# A nanobody against the loop and helix surface of MT3158

This site on MT3158, an uncharacterized protein from Mycobacterium tuberculosis, posed a problem of mixed chemistry. A loop exposed backbone groups beside hydrophobic side chains, while a neighboring helix carried both positive and negative charges. A nanobody (VHH) had to cover this surface while compensating for the water it displaced from polar groups. The structures and binding effects described here are a prediction model's plausible estimates, and none was measured.

Target sequence: MVRETRVRVARVYEDIDPDDGQRVLVDRIWPHGIRKDDQRVGIWCKDVAPSKELREWYHHQPERFDEFASRYQEELHDSAALAELRKLTGRSVVTPVTATRHVARSHAAVLAQLLNGR

Starting nanobody: EVQLVESGGRLVRTGGSLRLSCAASGFTFSNATIGWFRQAPGKEREVVAAISVLGRANTHASFVKGRFTISRDNAKNTVYLQMNSLKPEDTAVYYCAATRLISSTLEEDYDYWGQGTQVTVSS

The two are predicted to dock like this:
């Protein structure tokens, strides 16, 4: 039974929560200090990550988050990677995970909002 | 420890069929994409087929042209390569490999590799 069909977010370095369901790493670059067999990652969907240009422009400037979210959603228009991620949500709860410290103002949070609006 | 163990390689005649198996352990199998690769003597290793986390099969069309089928059984932690209408050119060591990526056919994306199983196709 799917519990409320919620997409959650977490930082990849945090311990796995039983309610996470399927964790999915949504960063383009494999996280520093994480072994390739580390179970906290789950599945790696690197192609859903924002472009290098957009990520560098954002550079964790919280006042830019609304514009970042808008531009990121535009990058995701017709994204095959996003479509794959949506298919996973049909099977279980999905938790995008990221190495980013400020998860609430990260691309993972934008993805969670998009996936919850299904 | 992640382990991938190929089996089923042997000598077969041209036109024959063979099924390779790859048994996986040491990781959550359903979280991995599995690929079959082959390396013939004197040649670079090349992708034969891959099967994504979601079960989508990608077969290299140019040289296997509908002869090879990849499948997975997540309950048994096993991936299969069914090889039909075998040709001497299919002679190679066949490797299975795994990646955490949701899908990939690129050799450089695969982190774990089996030891290989020899397939020999005689005239």
């Amino acid at each position: 039974m799917v519990r409320e069909t919620r997409v959650r977010v977490a930082r990849v370095y945090e311990d796995i929560d039983p309610d996470d369901g399927q964790r999915v790493l949504v960063d383009r670059i494999w996280p520093h200090g994480i072994r390739k067999d580390d179970q906290r990652v789950g599945i790696w969907c690197k192609d859903v990550a924002p472009s290098k240009e957009l990520r560098e422009w954002y550079h964790h400037q919280p006042e830019r988050f609304d514009e970042f979210a808008s531009r990121y959603q535009e990058e995701l228009h017709d994204s095959a990677a996003l479509a794959e991620l949506r298919k996973l949500t049909g099977r279980s709860v999905v938790t995008p995970v990221t190495a980013t410290r400020h998860v609430a103002r990260s691309h993972a949070a934008v993805l969670a909002q998009l996936l919850n609006g299904r | 420890e992640v382990q991938l163990v190929e089996s089923g390689g042997r000598l077969v005649r041209t036109g024959g069929s063979l099924r390779l198996s790859c048994a996986a352990s040491g990781f959550t199998f359903s979280n991995a994409t599995i690929g079959w690769f082959r390396q013939a003597p004197g040649k670079e290793r090349e992708v034969v087929a891959a099967i994504s986390v979601l079960g989508r099969a990608n077969t290299h069309a140019s040289f296997v042209k509908g002869r090879f089928t990849i499948s997975r059984d997540n309950a048994k932690n096993t991936v299969y390569l069914q090889m039909n209408s075998l040709k001497p050119e299919d002679t190679a060591v066949y490797y299975c490999a795994a990646t955490r990526l949701i899908s990939s056919t690129l050799e450089e994306d695969y982190d774990y590799w089996g030891q290989g199983t020899q397939v020999t196709v005689s005239s």

Numbering is sequential along each chain and follows no antibody scheme. At the start, the binder's CDR3 lay along the target loop, with R100 and I102 making backbone hydrogen bonds to target W44. CDR2 faced the target helix bearing E84, K87, L88 and R91, and N31 in CDR1 rested on target G42 and I43.

## The CDR3 leucine and the helix-facing CDR2

Predicted affinity following L101->S turned out lower than that of the start. The CDR3 leucine had lain against target W44 and K46, whereas serine only grazed I43 and W44. Binder L54, R100 and D111 also lost packing. Serine was presumably too small and polar to cover the tryptophan and the lysine's hydrocarbon stem.

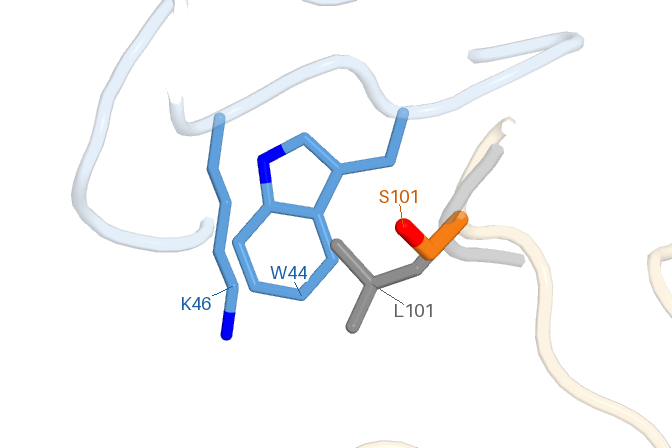
L101->S beside target W44 and K46, with the old side chain gray, the new one orange and target residues blue. Throughout, dashed lines are the polar contacts of just the one model drawn; the discussion ignores those that don't recur across predictions.

Taken alone, L54->N in CDR2 was predicted to bind less tightly than the start. Leucine had nestled among target K87, L88 and R91. Asparagine hydrogen-bonded to target E84 and R91 but gave up L88, and CDR3 lost some packing too. Exposed hydrogen bonds compete with water, so these probably could not repay the lost hydrophobic contact.

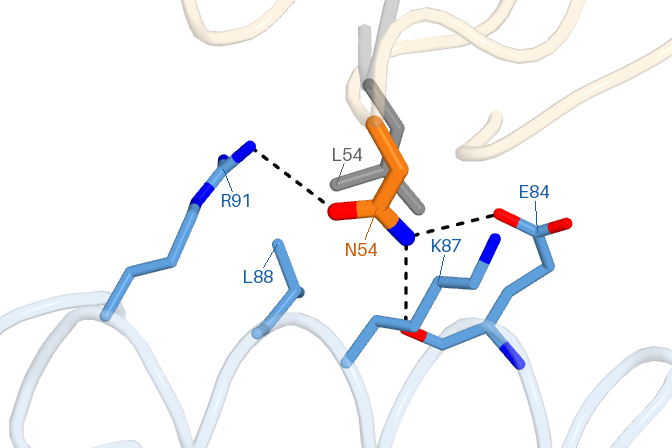
L54->N among target E84, K87, L88 and R91.

For R56->E, also in CDR2, the prediction was tighter binding. Arginine had formed a salt bridge with target E84 while sitting near the positive K87. Glutamate reversed the arrangement, pairing with K87 and sitting near the negative E84, and binder S103 gained a hydrogen bond to E84. Since each residue had one attraction and one repulsion, the benefit may have come from freeing E84 for that serine. This became the best design so far.

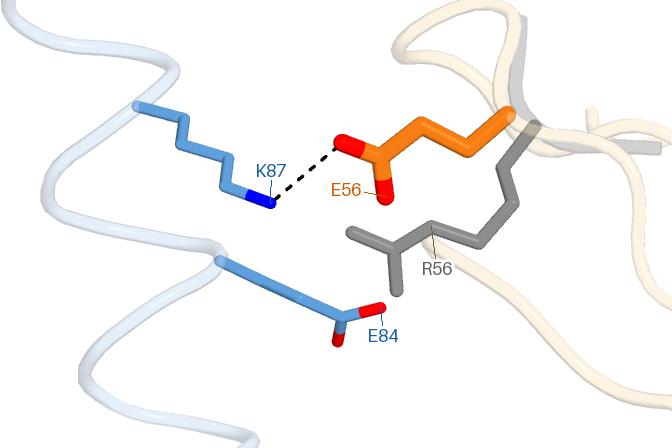
R56->E beside target E84 and K87.

## CDR3 along the target loop

Computed affinity after R100->I + I102->L fell below that of the best design so far. Both CDR3 positions kept their backbone bonds to target W44. Isoleucine 100 touched target W30 and W44 but could not reproduce arginine's hydrogen bonds to the backbone of K36, D38 and G42, while leucine 102 no longer reached target L88. Either loss could have been responsible.

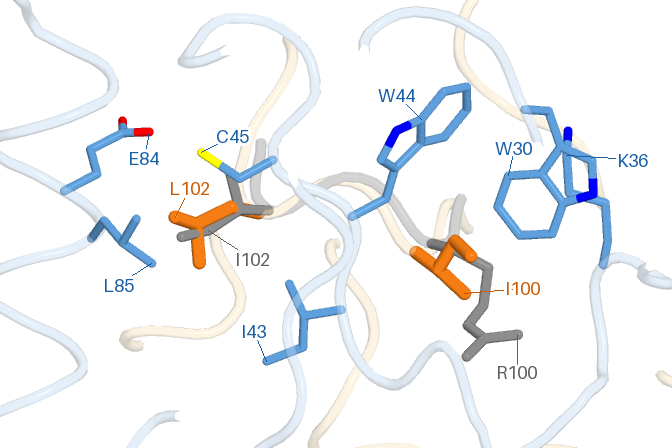
R100->I + I102->L with target W30, K36, I43, W44, C45, E84 and L85.

The V53->Y + R100->D variant was expected to bind far less tightly. Binder V53 had rested on target I43, and R100 had donated hydrogen bonds to the target loop. The new complex could not be placed reliably, so its contacts offered no explanation. A bulky ring at 53 and a carboxylate facing backbone carbonyls were both plausible liabilities.

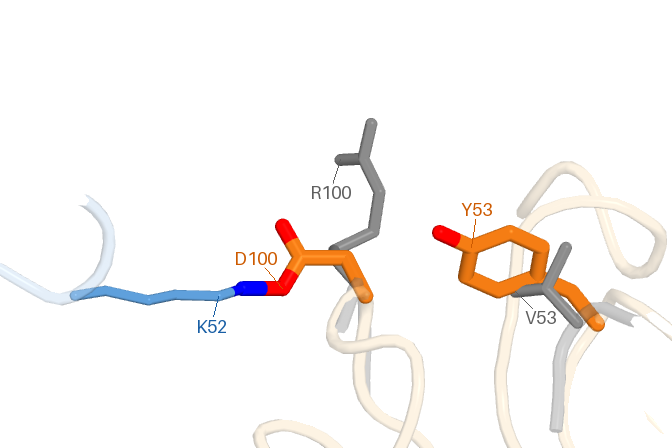
V53->Y + R100->D with target K52, the old binder laid onto the new pose.

With R100->N + L101->G, the prediction was much looser binding. Asparagine kept the backbone pairing with target W44, but of arginine's other hydrogen-bond partners it reached only K36. Glycine, having no side chain, surrendered leucine's packing on target W44 and K46. This trial alone could not apportion the cost.

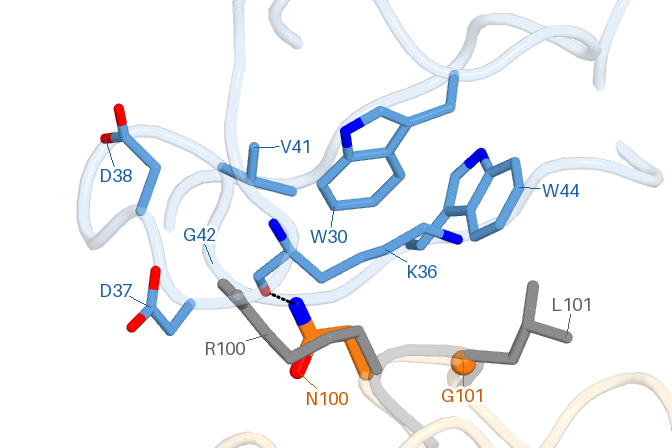
R100->N + L101->G against target W30, W44 and the loop from K36 to G42.

Modelled affinity following R100->N + E107->L came out slightly higher, and both replacements were carried forward with E56. Asparagine retained only the backbone bond to target W44, and CDR3 position 107 made no lasting target contact as either residue. The contacts did not explain the gain, though arginine's network was evidently dispensable in this combination.

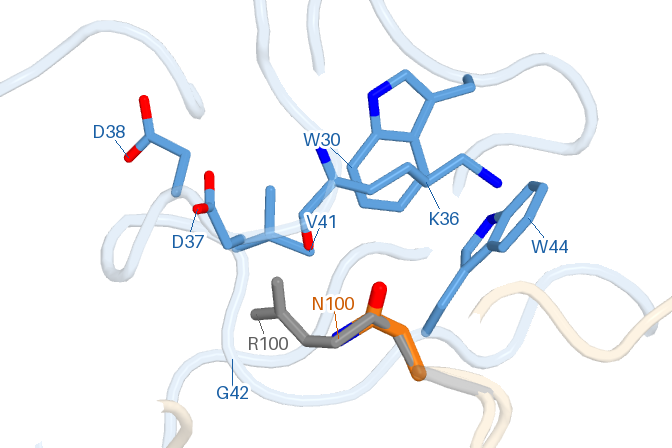
R100->N against target W30, W44 and the loop from K36 to G42.

The N100->R + L101->S variant was predicted to bind less tightly than the best design so far. Arginine recovered its contact with target W30 and its bonds to the loop backbone, while serine merely brushed W44. As in the earlier serine trial, having arginine next door apparently could not make up for the missing leucine.

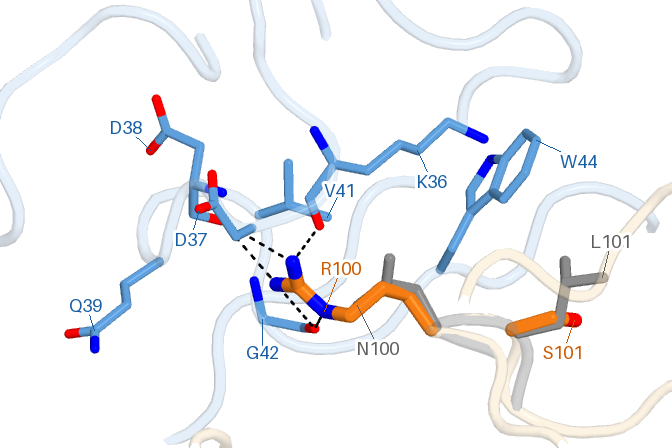
N100->R + L101->S beside target W44 and the loop from K36 to G42.

## The hydrophobic contacts and the CDR1 edge

For L54->Y, the model indicated far looser binding. The binder's leucine had fitted against target E84, K87, L88 and R91. Tyrosine hydrogen-bonded to E84 and K87 but lost L88. In addition, binder I102 left target C45 and binder S103 lost its bond to E84. The ring was probably a poor shape for this spot, and, as with asparagine, new polar bonds did not appear to compensate.

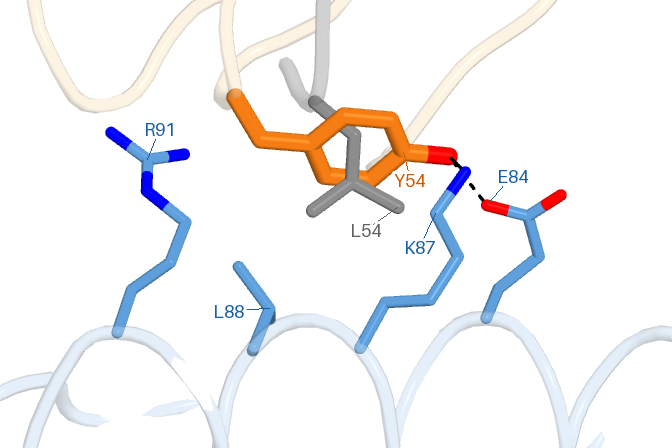
L54->Y among target E84, K87, L88 and R91.

Predicted affinity after L101->E + I102->L turned out far lower. Glutamate still lay against target W44 and K46 and even formed a salt bridge with the lysine. Leucine 102 lost isoleucine's contacts with target C45 and L88, and binder L54 and S103 both lost touch with target E84. Partly burying a charge and moving a side-chain branch could each have been costly.

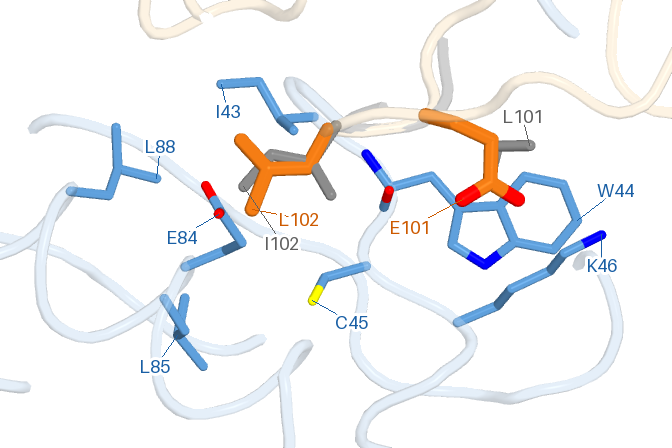
L101->E + I102->L with target I43, W44, C45, K46, E84, L85 and L88.

The T28->S + L101->E variant was also expected to bind far less tightly. In CDR1, serine lost threonine's hydrogen bond to target Q39. Glutamate 101 again kept its packing and paired with target K46, this time with binder I102 intact, so the salt bridge had now failed to rescue two different variants.

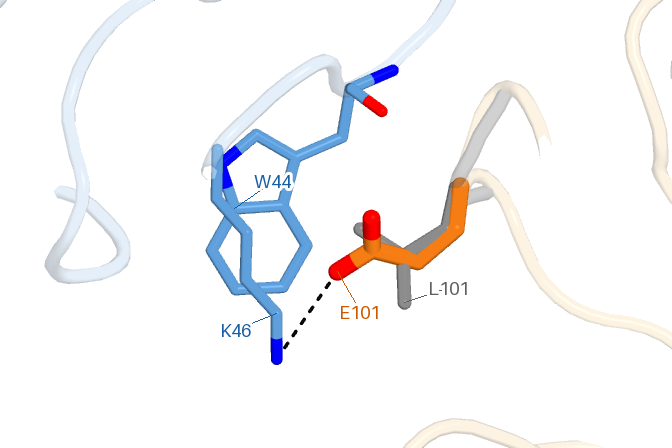
L101->E beside target W44 and K46.

With T28->S by itself, the prediction was only slightly looser binding. The bond to target Q39 again disappeared, while binder Y112 gained one to the backbone of target D37. So small a penalty pointed to L101->E as the main cause of the preceding result. Stripping water from a carboxylate beside a tryptophan likely cost more than the salt bridge returned.

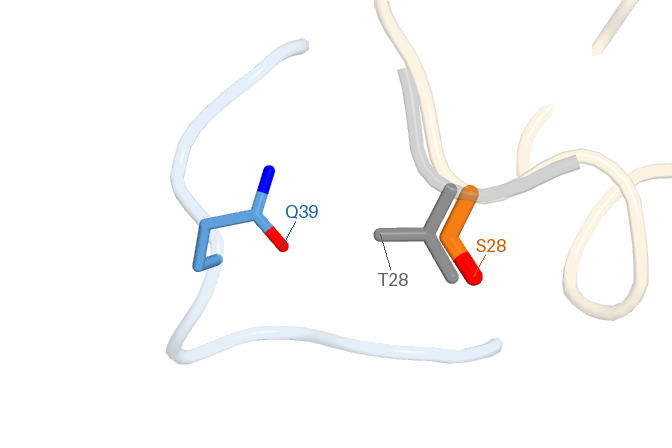
T28->S beside target Q39.

Computed affinity following L101->G proved far lower. Glycine only skimmed target I43 and W44, where leucine had covered W44 and K46, and binder L54 and S103 lost their contacts with target E84. Lost hydrophobic surface and a more flexible CDR3 may both have contributed. The result also suggested that glycine accounted for the earlier outcome of R100->N + L101->G.

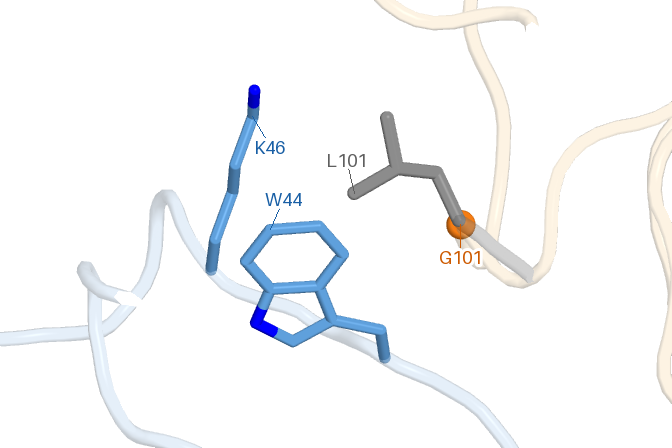
L101->G beside target W44 and K46.

## The loop carbonyls and the surrounding rim

Taken alone, N100->K was predicted to bind slightly more tightly, and it joined E56 and L107 in the best design so far. Lysine kept the backbone pairing with target W44 and added hydrogen bonds to the backbone of K36, D38 and V41. Its long, flexible chain presumably delivered a positive amino group to carbonyl oxygens that asparagine reached poorly.

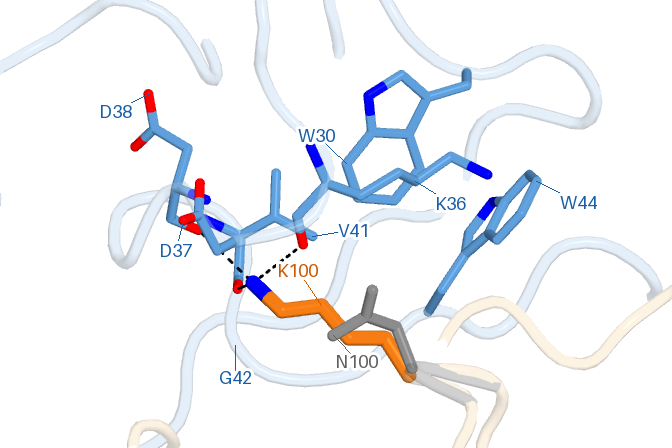
N100->K with target W30, K36, D37, D38, V41, G42 and W44.

For N58->T + K100->N, the model pointed to looser binding. CDR2 position 58 had no persistent target contact before or after. Asparagine 100 touched target W30 and bonded to the K36 backbone but lost D38 and V41, and binder V53 lost its backbone bond to target R91. This agreed with a preference for lysine over asparagine, although an indirect cost from T58 remained possible.

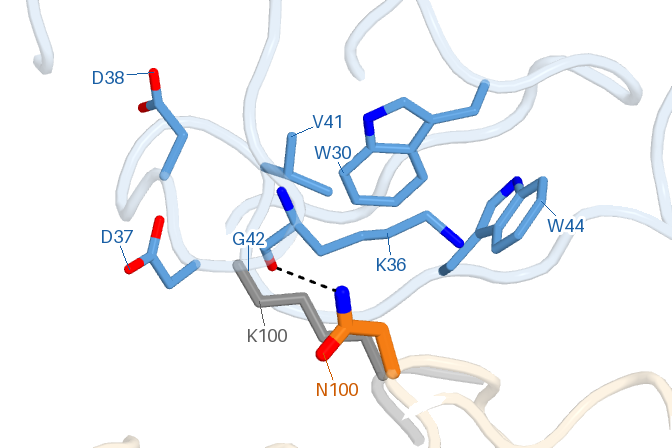
K100->N with target W30, K36, D37, D38, V41, G42 and W44.

Modelled affinity after N31->L + S103->Y came out far lower. Binder N31 had sat against target G42 and I43, and S103 in CDR3 had hydrogen-bonded to target E84. No dependable binding geometry emerged for the variant. Larger side chains might have crowded either site, but there were no reliable contacts to confirm it.

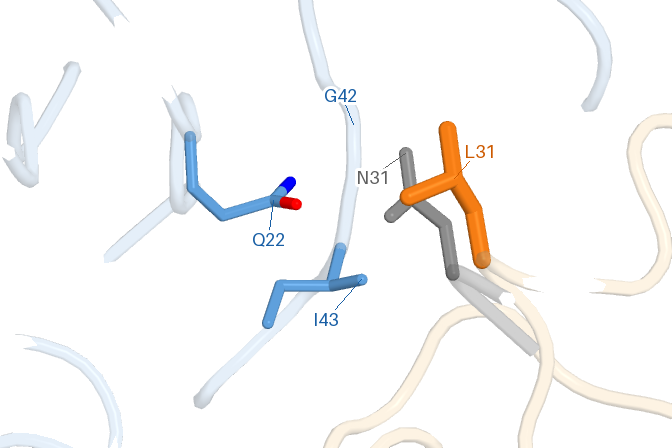
N31->L near target Q22, G42 and I43.

The K100->F + D111->Y variant was expected to bind less tightly. Phenylalanine leaned on target K36 but had no side-chain donor for the loop carbonyls. Tyrosine 111, also in CDR3, touched target K36 and W44 at the price of aspartate's salt bridge to K36, and binder I102 lost target L88. Together, the aromatic contacts seemed a poor exchange for the charged ones.

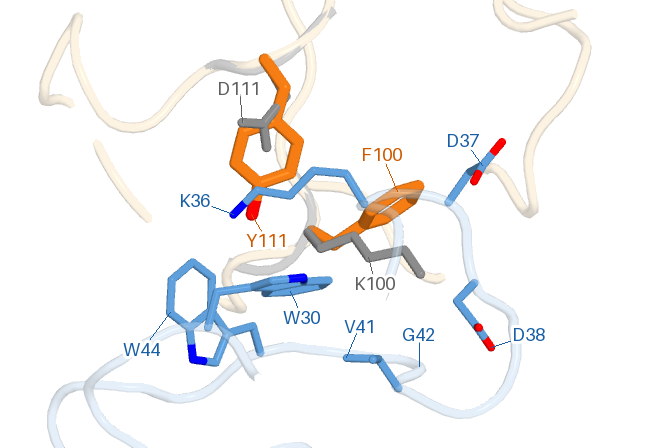
K100->F + D111->Y against target W30, W44 and the loop from K36 to G42.

With N31->S + L54->S, the prediction was much looser binding. Serine 31 hydrogen-bonded to target Q22 and kept I43 but left G42. Serine 54 bonded to target E84 and lost L88, while binder S52 took over from S103 in bonding to E84. The replacements were not separated, but the loss of L88 echoed the other trials at position 54.

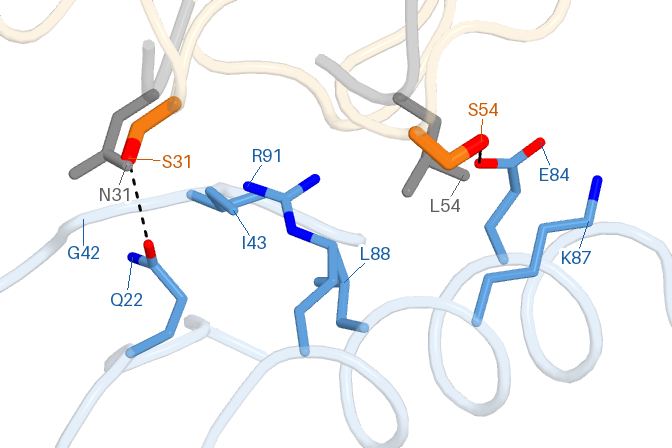
N31->S + L54->S with target Q22, G42, I43, E84, K87, L88 and R91.

## The whole interface

The best design overall came from the N100->K trial and differed from the start by R56->E + R100->K + E107->L. It was predicted to bind far better than the starting nanobody, with a confidently modelled interface.

Final nanobody: EVQLVESGGRLVRTGGSLRLSCAASGFTFSNATIGWFRQAPGKEREVVAAISVLGEANTHASFVKGRFTISRDNAKNTVYLQMNSLKPEDTAVYYCAATKLISSTLLEDYDYWGQGTQVTVSS

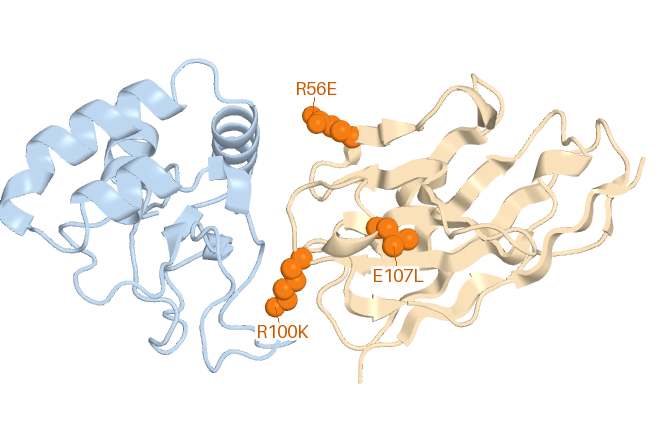
The final complex, with the target pale blue, the binder pale orange and side chains that differ from the start as orange spheres.

The predictions favored a binder with an aliphatic center: L101 on target W44 and K46, L54 against the target helix at L88, and I102 spanning target I43, C45, E84 and L88. Backbone bonds from binder positions 100 and 102 to target W44 held CDR3 alongside the loop. The case for both leucines rested on single replacements, whereas I102 was changed only in pairs.

Around that center, they favored glutamate at binder position 56 facing target K87 and, modestly, lysine over asparagine at 100 facing the loop carbonyls. The best design also kept N31 on target G42 and I43, S103 bonded to target E84, and D109 and D111 paired with target K46 and K36, respectively. Their individual contributions, like that of L107, were not isolated.

The predictions argued against small or charged residues at binder position 101 and against polar residues, including the bulky tyrosine, at 54. At those two positions, a well-fitted leucine was favored even over replacements that made new hydrogen bonds or a salt bridge.